The target is region 4 of Sigma-70 from Anaerofustis: MAKSENYKIFERKLKDVNYKKKRLSLLEQLDSLDEEILTERDRISKELSFFERALDSLEDMDKNIIESNYLEKISMVKIAEETNYATSVCSRKKVKAVKNLMYLMTGIKED

The starting binder is an antibody Fv, numbered sequentially along each chain: VH: EVQLVQSGAEVKKPGASVKVSCKASGYTFTNFNIHWVRQAPGQGLEWIGGIDPQNGYTKYRQKFQGRVTMTADTSTSTVYMELSSLRSEDTAVYYCARLSVSGLSGDNPYYRPVWGQGTLVTVSS VL: DVQVTQSPSSLSASVGDRVTITCRSSQSLETYEGRNFLSWYLHKPGKAPQLLIYEGSNRESGVPDRFSGSGSGTDFTLTISSLQPEDFATYYCMQNYGLPRTFGQGTKVEIK

The predicted pose of the binder on its target:
Amino acid sequence: MAKSENYKIFERKLKDVNYKKKRLSLLEQLDSLDEEILTERDRISKELSFFERALDSLEDMDKNIIESNYLEKISMVKIAEETNYATSVCSRKKVKAVKNLMYLMTGIKED
Amino acid sequence: EVQLVQSGAEVKKPGASVKVSCKASGYTFTNFNIHWVRQAPGQGLEWIGGIDPQNGYTKYRQKFQGRVTMTADTSTSTVYMELSSLRSEDTAVYYCARLSVSGLSGDNPYYRPVWGQGTLVTVSS
Amino acid sequence: DVQVTQSPSSLSASVGDRVTITCRSSQSLETYEGRNFLSWYLHKPGKAPQLLIYEGSNRESGVPDRFSGSGSGTDFTLTISSLQPEDFATYYCMQNYGLPRTFGQGTKVEIK
């Protein structure tokens, strides 16, 4: 099952979530006089809030995989060990979780 | 210790300009913005604008745009606010301030807000 | 512009009284990480404003613990649990979420 261009673009954004959180934390600490900086802060804040709502709407297995692997940086090998699945099964479950999240956030449905 | 010391009181006629100075000490001048806030008699506090002393970037409240100019002199660690075309409504105490930086205030004295002592500007015929 | 509105505009109280002042913002001051960009100041004639509370609820260093801030988003409260003689002053909320920075109209706390 080849990954689509839409999947690759979405996964790249998903991998950037922690970096966006770091950027937002820095922007929130600035006493900025620049409207563009404040606009960036508000844009990132809105994007992360939507991500959190979408993540909370996932089935528990999908949410756990995304949180563990993409946010907490836990390897799929370790997730498979902790859930008693083969690593290949967990990797397929990860792709499904990403596709489910992509549909919730973008409306793009891919099977 | 971190201090902001302002120039003395001014009396001006309508139509004139006033330039108030604010000398910073006790910290790295270019690391913090300086804001200007005024209070007219019987009125509340009003933000005028601010300046980033590192690069001279300024932001002014719209009602003062075109009449206010803020500048910074890094060699003397001094910010200036000049207000032109003065009216009687510009009579106020003018404060310079280093305002709170969210997340960095609290127990660290280096990030605490600091206010100048205020400069009374009186505009009268 | 973000507007902040205080209530009441003035109040009379006695030493020892509990005093509550509210501040309402025209839009949320709360960020994704739950920080609230609202501060409370005390201001006396002839003196510079003094910061009491930052980020909605954090007491500035050296501020007595009878001062507390609460609330989030659009609704904030400053509470003085037992008013002291030095607390008769005008109080301001200020938002530092957006530009311009804006202050509430002030609440004057007077001796009864």

The site consists of two helical stretches of the target and the loop between them, D31 to D34. It is rich in acidic side chains, including E28, D31, E35 and D42, with leucines at 24, 33, 38 and 48 offering nonpolar surface. The heavy chain mostly meets the loop, light-chain CDR-L1 reaches across both helices, and CDR-L3 spans the loop and the second helix. Every structure and every effect on binding described here is a computed prediction, not a measurement.

The first candidate carries heavy-chain Y57->K in CDR-H2, where the tyrosine rests against target L33. Predicted affinity is essentially unchanged, so the starting design remains the current lead. The lysine leaves L33 and forms a salt bridge with neighboring D34, apparently trading a nonpolar contact for a charged one of similar worth.

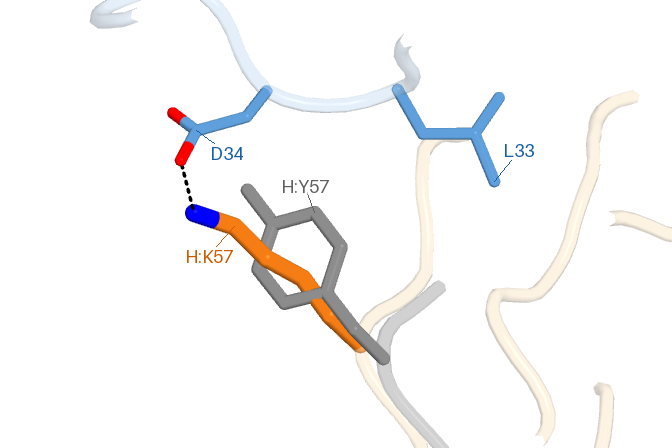
Heavy-chain Y57->K beside target L33 and D34, with the old side chain in gray, the new one in orange and target residues in blue. In every panel, a dashed line is a polar contact in that particular model; the text counts only contacts that most of the models share.

Heavy-chain G50->V, also in CDR-H2, replaces a glycine that only grazes target L33. The modelled interaction gets much weaker, and the glycine stays. The variant cannot be placed on the target with confidence, so its contacts are unknown. One possibility is that there is no room for a side chain here.

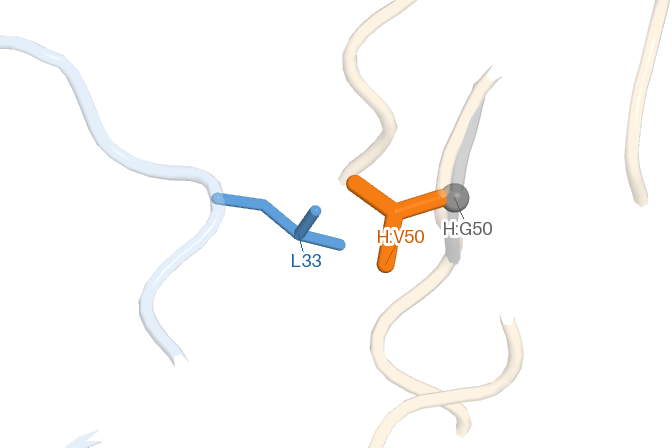
Heavy-chain G50->V near target L33, with the variant superimposed on the earlier design's pose.

In CDR-L1, light-chain Y32->E changes a residue that lies across target K21, L24, S45, L48, S49 and E52, its backbone hydrogen-bonded to S45. This substitution is predicted to weaken binding and is dropped. The glutamate keeps the backbone bond and adds a hydrogen bond to S49, but touches only those two serines, and light-chain L99 loses contact with target E35. The new polar bond probably cannot compensate for a ring that bridges both helices.

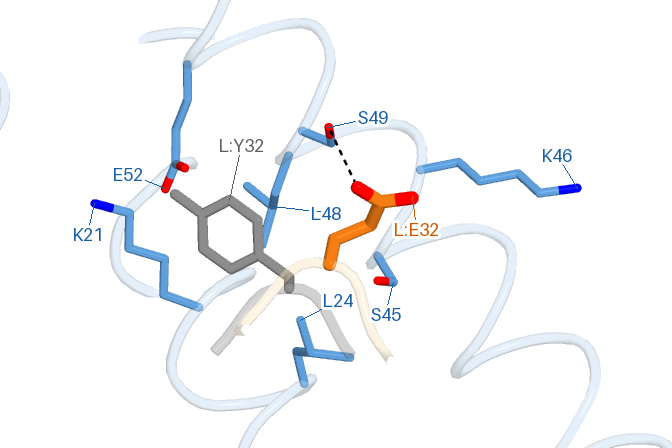
Light-chain Y32->E among target K21, L24, S45, L48, S49 and E52.

Next door, light-chain T31->S removes a methyl group from a threonine that sits against target E28 and hydrogen-bonds to it. The calculation shows no clear preference, and the current lead is retained. Serine makes both of the same contacts, which suggests that the methyl contributes little.

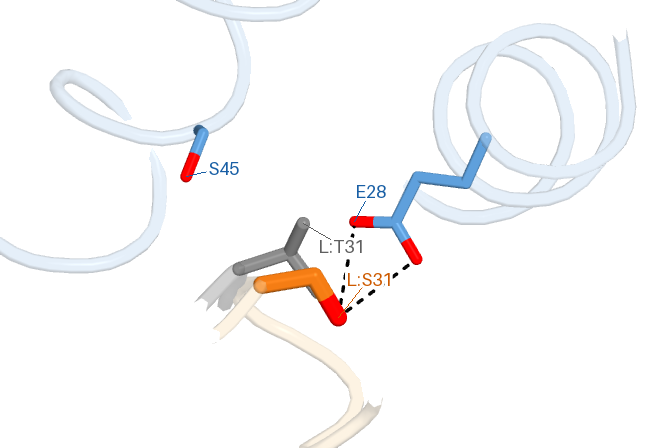
Light-chain T31->S with target E28 and S45.

Light-chain T31->D puts a carboxylate in place of that same hydroxyl partner of target E28. Predicted affinity decreases, so threonine is kept. The aspartate still touches E28, but the hydrogen bond is gone, as is the contact between light-chain L99 and target E35. The likely cost is that a hydrogen-bond donor has become a negative charge right beside another.

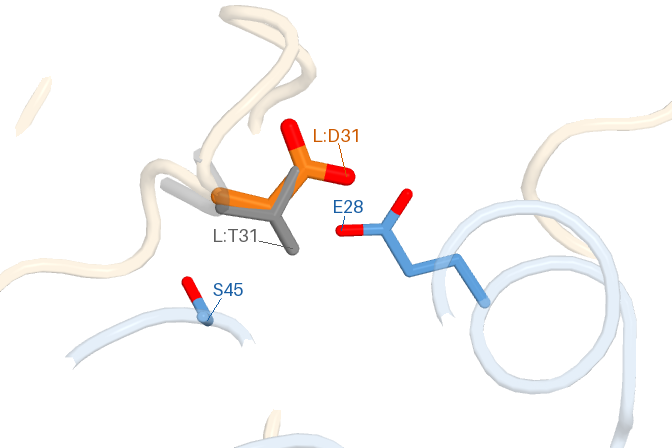
Light-chain T31->D with target E28 and S45.

The next candidate, light-chain Y32->F, takes the hydroxyl off the tyrosine that spans the two target helices. The modelled interaction is about as strong as before, and the substitution is not carried forward. Phenylalanine reaches the same target residues and preserves the backbone bond to S45. Light-chain E33 also ceases to sit close to target E28, with no evident net benefit. Taken with the glutamate result, this points to the ring as the useful part of light-chain Y32.

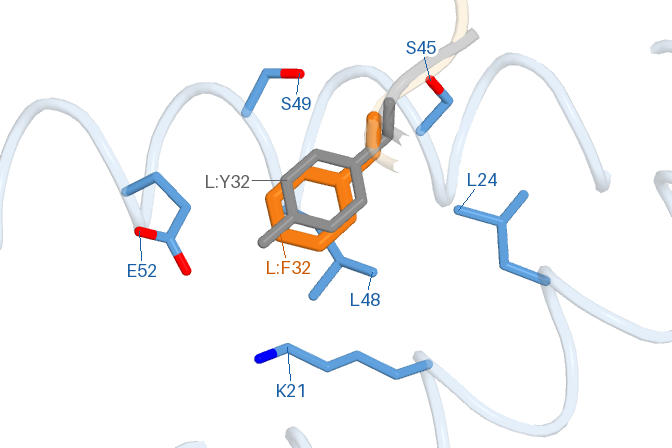
Light-chain Y32->F among target K21, L24, S45, L48, S49 and E52.

Heavy-chain N108->D introduces a charge at a CDR-H3 position that has no consistent contact with the target. Its computed effect is about neutral, leaving the current lead as it is. The aspartate finds no partner either, and is presumably too far from the acidic surface for its charge to matter.

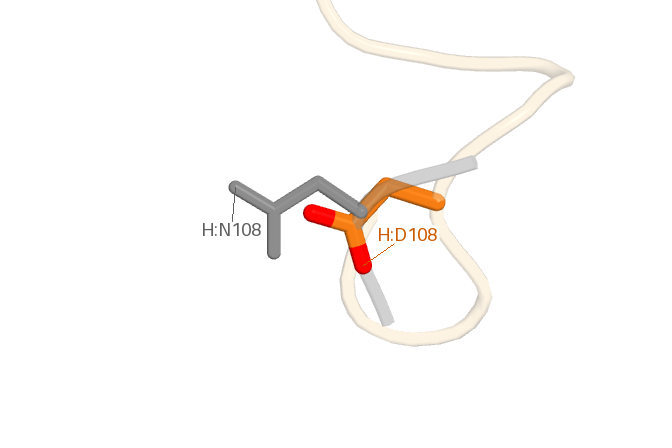
Heavy-chain N108->D, with no target residue near enough to be drawn.

Back in CDR-L1, light-chain E33->Y replaces a glutamate that lies close to target E28. Predicted affinity increases, and this candidate becomes the current lead. The tyrosine lies along K21, L24, S25 and E28 on the target's first helix and hydrogen-bonds to the backbone of K21. It plausibly helps in two ways, by relieving repulsion between two acids and by covering helical surface that the glutamate leaves unused.

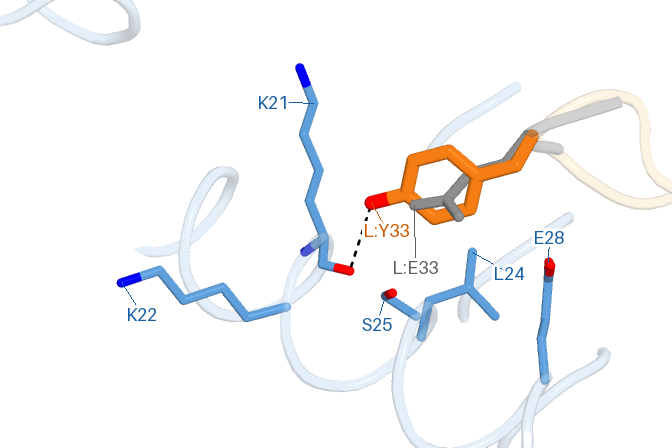
Light-chain E33->Y beside target K21, K22, L24, S25 and E28.

On that background, heavy-chain S102->N lengthens a CDR-H3 residue that just brushes target E28 and Q29. The substitution is computed to be favorable and joins light-chain Y33 in the current lead. The asparagine itself is hardly more engaged than the serine, so its own contacts do not explain the gain. Elsewhere, light-chain Y32 and Y33 acquire backbone hydrogen bonds to target E28, while Y32 lets go of target S49. The effect may be indirect, through a small change in how CDR-L1 settles around E28.

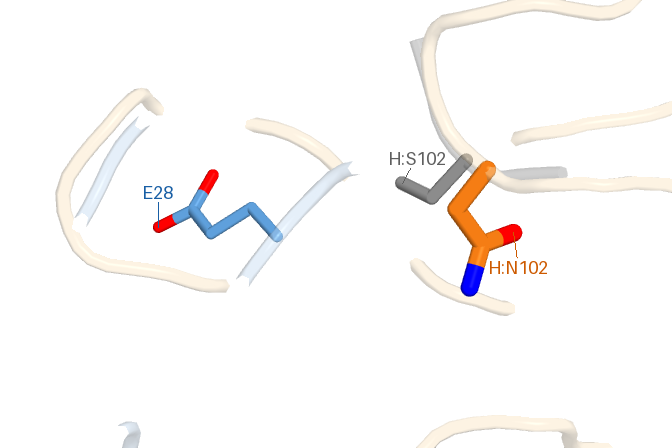
Heavy-chain S102->N near target E28.

Light-chain Y33->E restores the starting residue where the tyrosine now contacts target K21, L24, S25 and E28. The modelled interaction gets weaker, and the current lead keeps its tyrosine. Glutamate touches only E28, giving up the hydrogen bond to the K21 backbone and its own backbone bond to E28, although light-chain Y32 regains target S49. The advantage of a neutral aromatic over an acid here thus seems to hold with heavy-chain N102 in place.

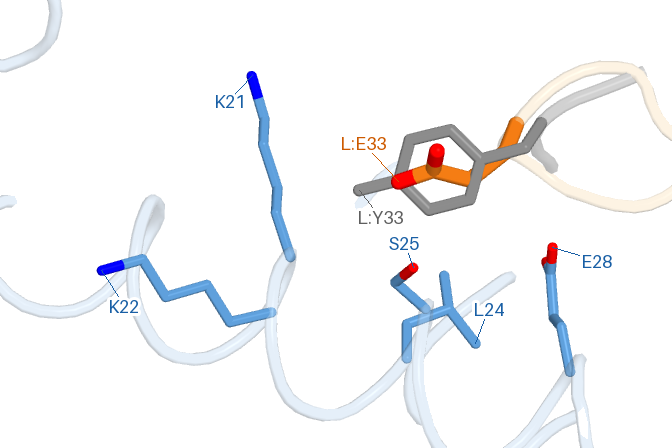
Light-chain Y33->E beside target K21, K22, L24, S25 and E28.

In CDR-H1, heavy-chain H35->N exchanges a histidine that hydrogen-bonds to target D31 for a smaller polar residue. This candidate is disfavored by the calculation and set aside. The asparagine makes no lasting contact with the target, and the contacts that light-chain Y32 picks up with target S45 and S49 do not make up the difference. An amide can donate a hydrogen bond too, but here it probably falls short of D31.

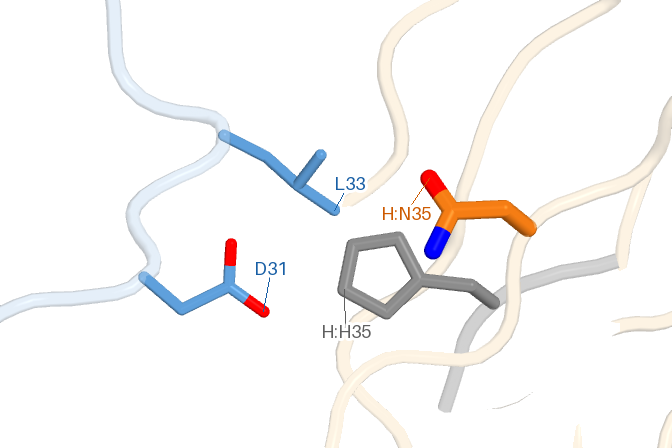
Heavy-chain H35->N with target D31 and L33.

Heavy-chain G50->A adds a single methyl group to the CDR-H2 glycine at the edge of target L33. Predicted affinity decreases sharply, and the glycine is retained. The alanine does contact L33, and heavy-chain N33 gains a hydrogen bond and packing with target D31. However, light-chain Y32 and Y33 lose their backbone bonds to target E28, and light-chain Y97 no longer leans on target R41. Since valine is also strongly disfavored, it may be that even a small side chain here shifts the target or alters the CDR-H2 backbone. An added local contact can come at the expense of the wider fit.

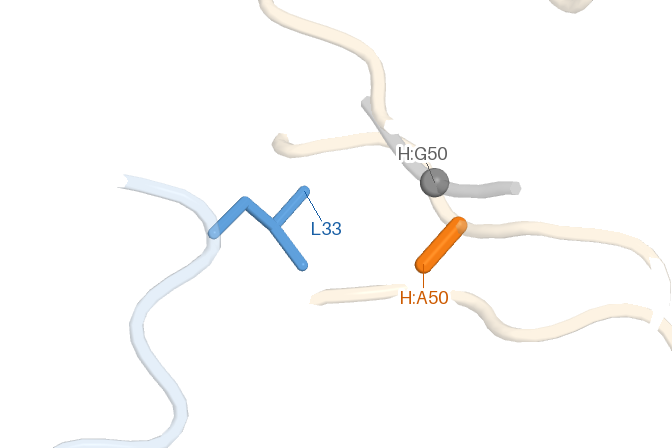
Heavy-chain G50->A near target L33.

Light-chain R101->S, in CDR-L3, shortens an arginine that forms a salt bridge with target D31 and a hydrogen bond to the backbone of target S32. The change is computed to be unfavorable and is not kept. Serine holds neither partner. The backbone bonds from light-chain Y32 and Y33 to target E28 also disappear, while Y32 recovers contacts with target S45 and S49. Arginine's length and positive charge likely anchor the target loop, and may help keep the adjacent helix aligned with CDR-L1.

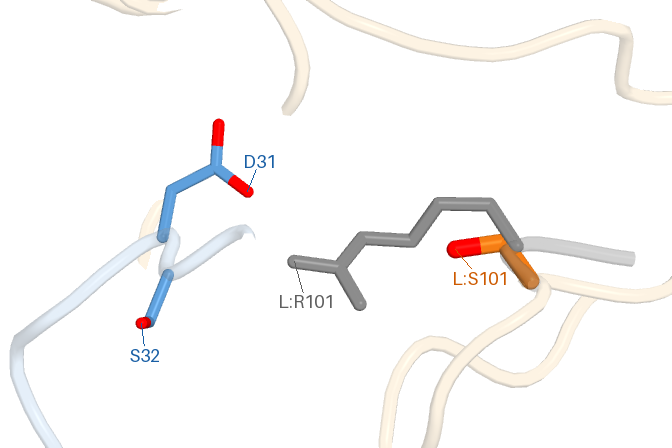
Light-chain R101->S with target D31 and S32.

Light-chain F37->K replaces a CDR-L1 phenylalanine that, in the current lead, rests on target E28. It is predicted to strengthen binding and is carried forward. The lysine hydrogen-bonds to the backbone of E28, while heavy-chain S100 comes against target D31 and light-chain R35 against target Q29. No salt bridge to the lysine appears. The gain probably reflects an amine satisfying a carbonyl near the end of the helix, which a phenyl ring cannot do, perhaps aided by general attraction to the acidic site.

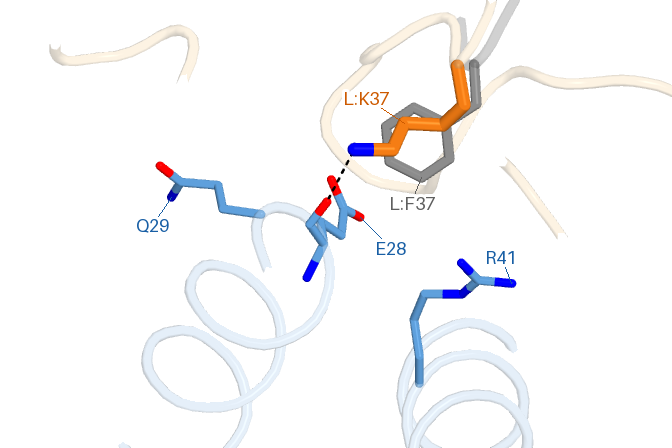
Light-chain F37->K beside target E28, Q29 and R41.

The best design overall combines light-chain E33->Y, heavy-chain S102->N and light-chain F37->K. Its interface is modelled with confidence, and its predicted binding is much stronger than that of the start.

Its sequence is: VH: EVQLVQSGAEVKKPGASVKVSCKASGYTFTNFNIHWVRQAPGQGLEWIGGIDPQNGYTKYRQKFQGRVTMTADTSTSTVYMELSSLRSEDTAVYYCARLSVNGLSGDNPYYRPVWGQGTLVTVSS VL: DVQVTQSPSSLSASVGDRVTITCRSSQSLETYYGRNKLSWYLHKPGKAPQLLIYEGSNRESGVPDRFSGSGSGTDFTLTISSLQPEDFATYYCMQNYGLPRTFGQGTKVEIK

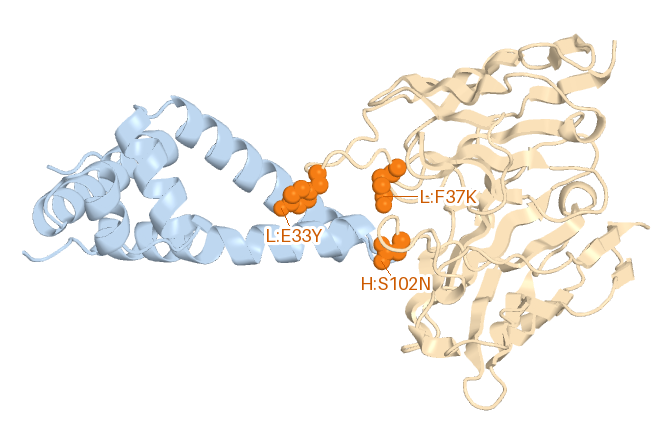
The whole final complex, with the target in pale blue, the binder in pale orange and the side chains that differ from the start as orange spheres.

For this target, the predictions favor a binder that surrounds E28 and D31 with hydrogen-bond donors and positive charge. At target E28, that means a small hydroxyl residue at light-chain 31, the backbone of light-chain 32 and 33, and a lysine at light-chain 37 to reach the target's main chain. Asparagine is preferred to serine at nearby heavy-chain 102, though the reason is uncertain. At target D31, heavy-chain H35 and light-chain R101 both fare better than the shorter polar residues tried.

The helices are best met by aromatic rings, with tyrosine or phenylalanine at light-chain 32 and tyrosine at light-chain 33. Target L33 lies against heavy-chain N33, Y57 and K59 and light-chain L99, and heavy-chain 57 accepts lysine about as readily as tyrosine. The calculations argue against acidic side chains at light-chain 31 through 33 and, most strongly, against adding bulk to the glycine at heavy-chain 50.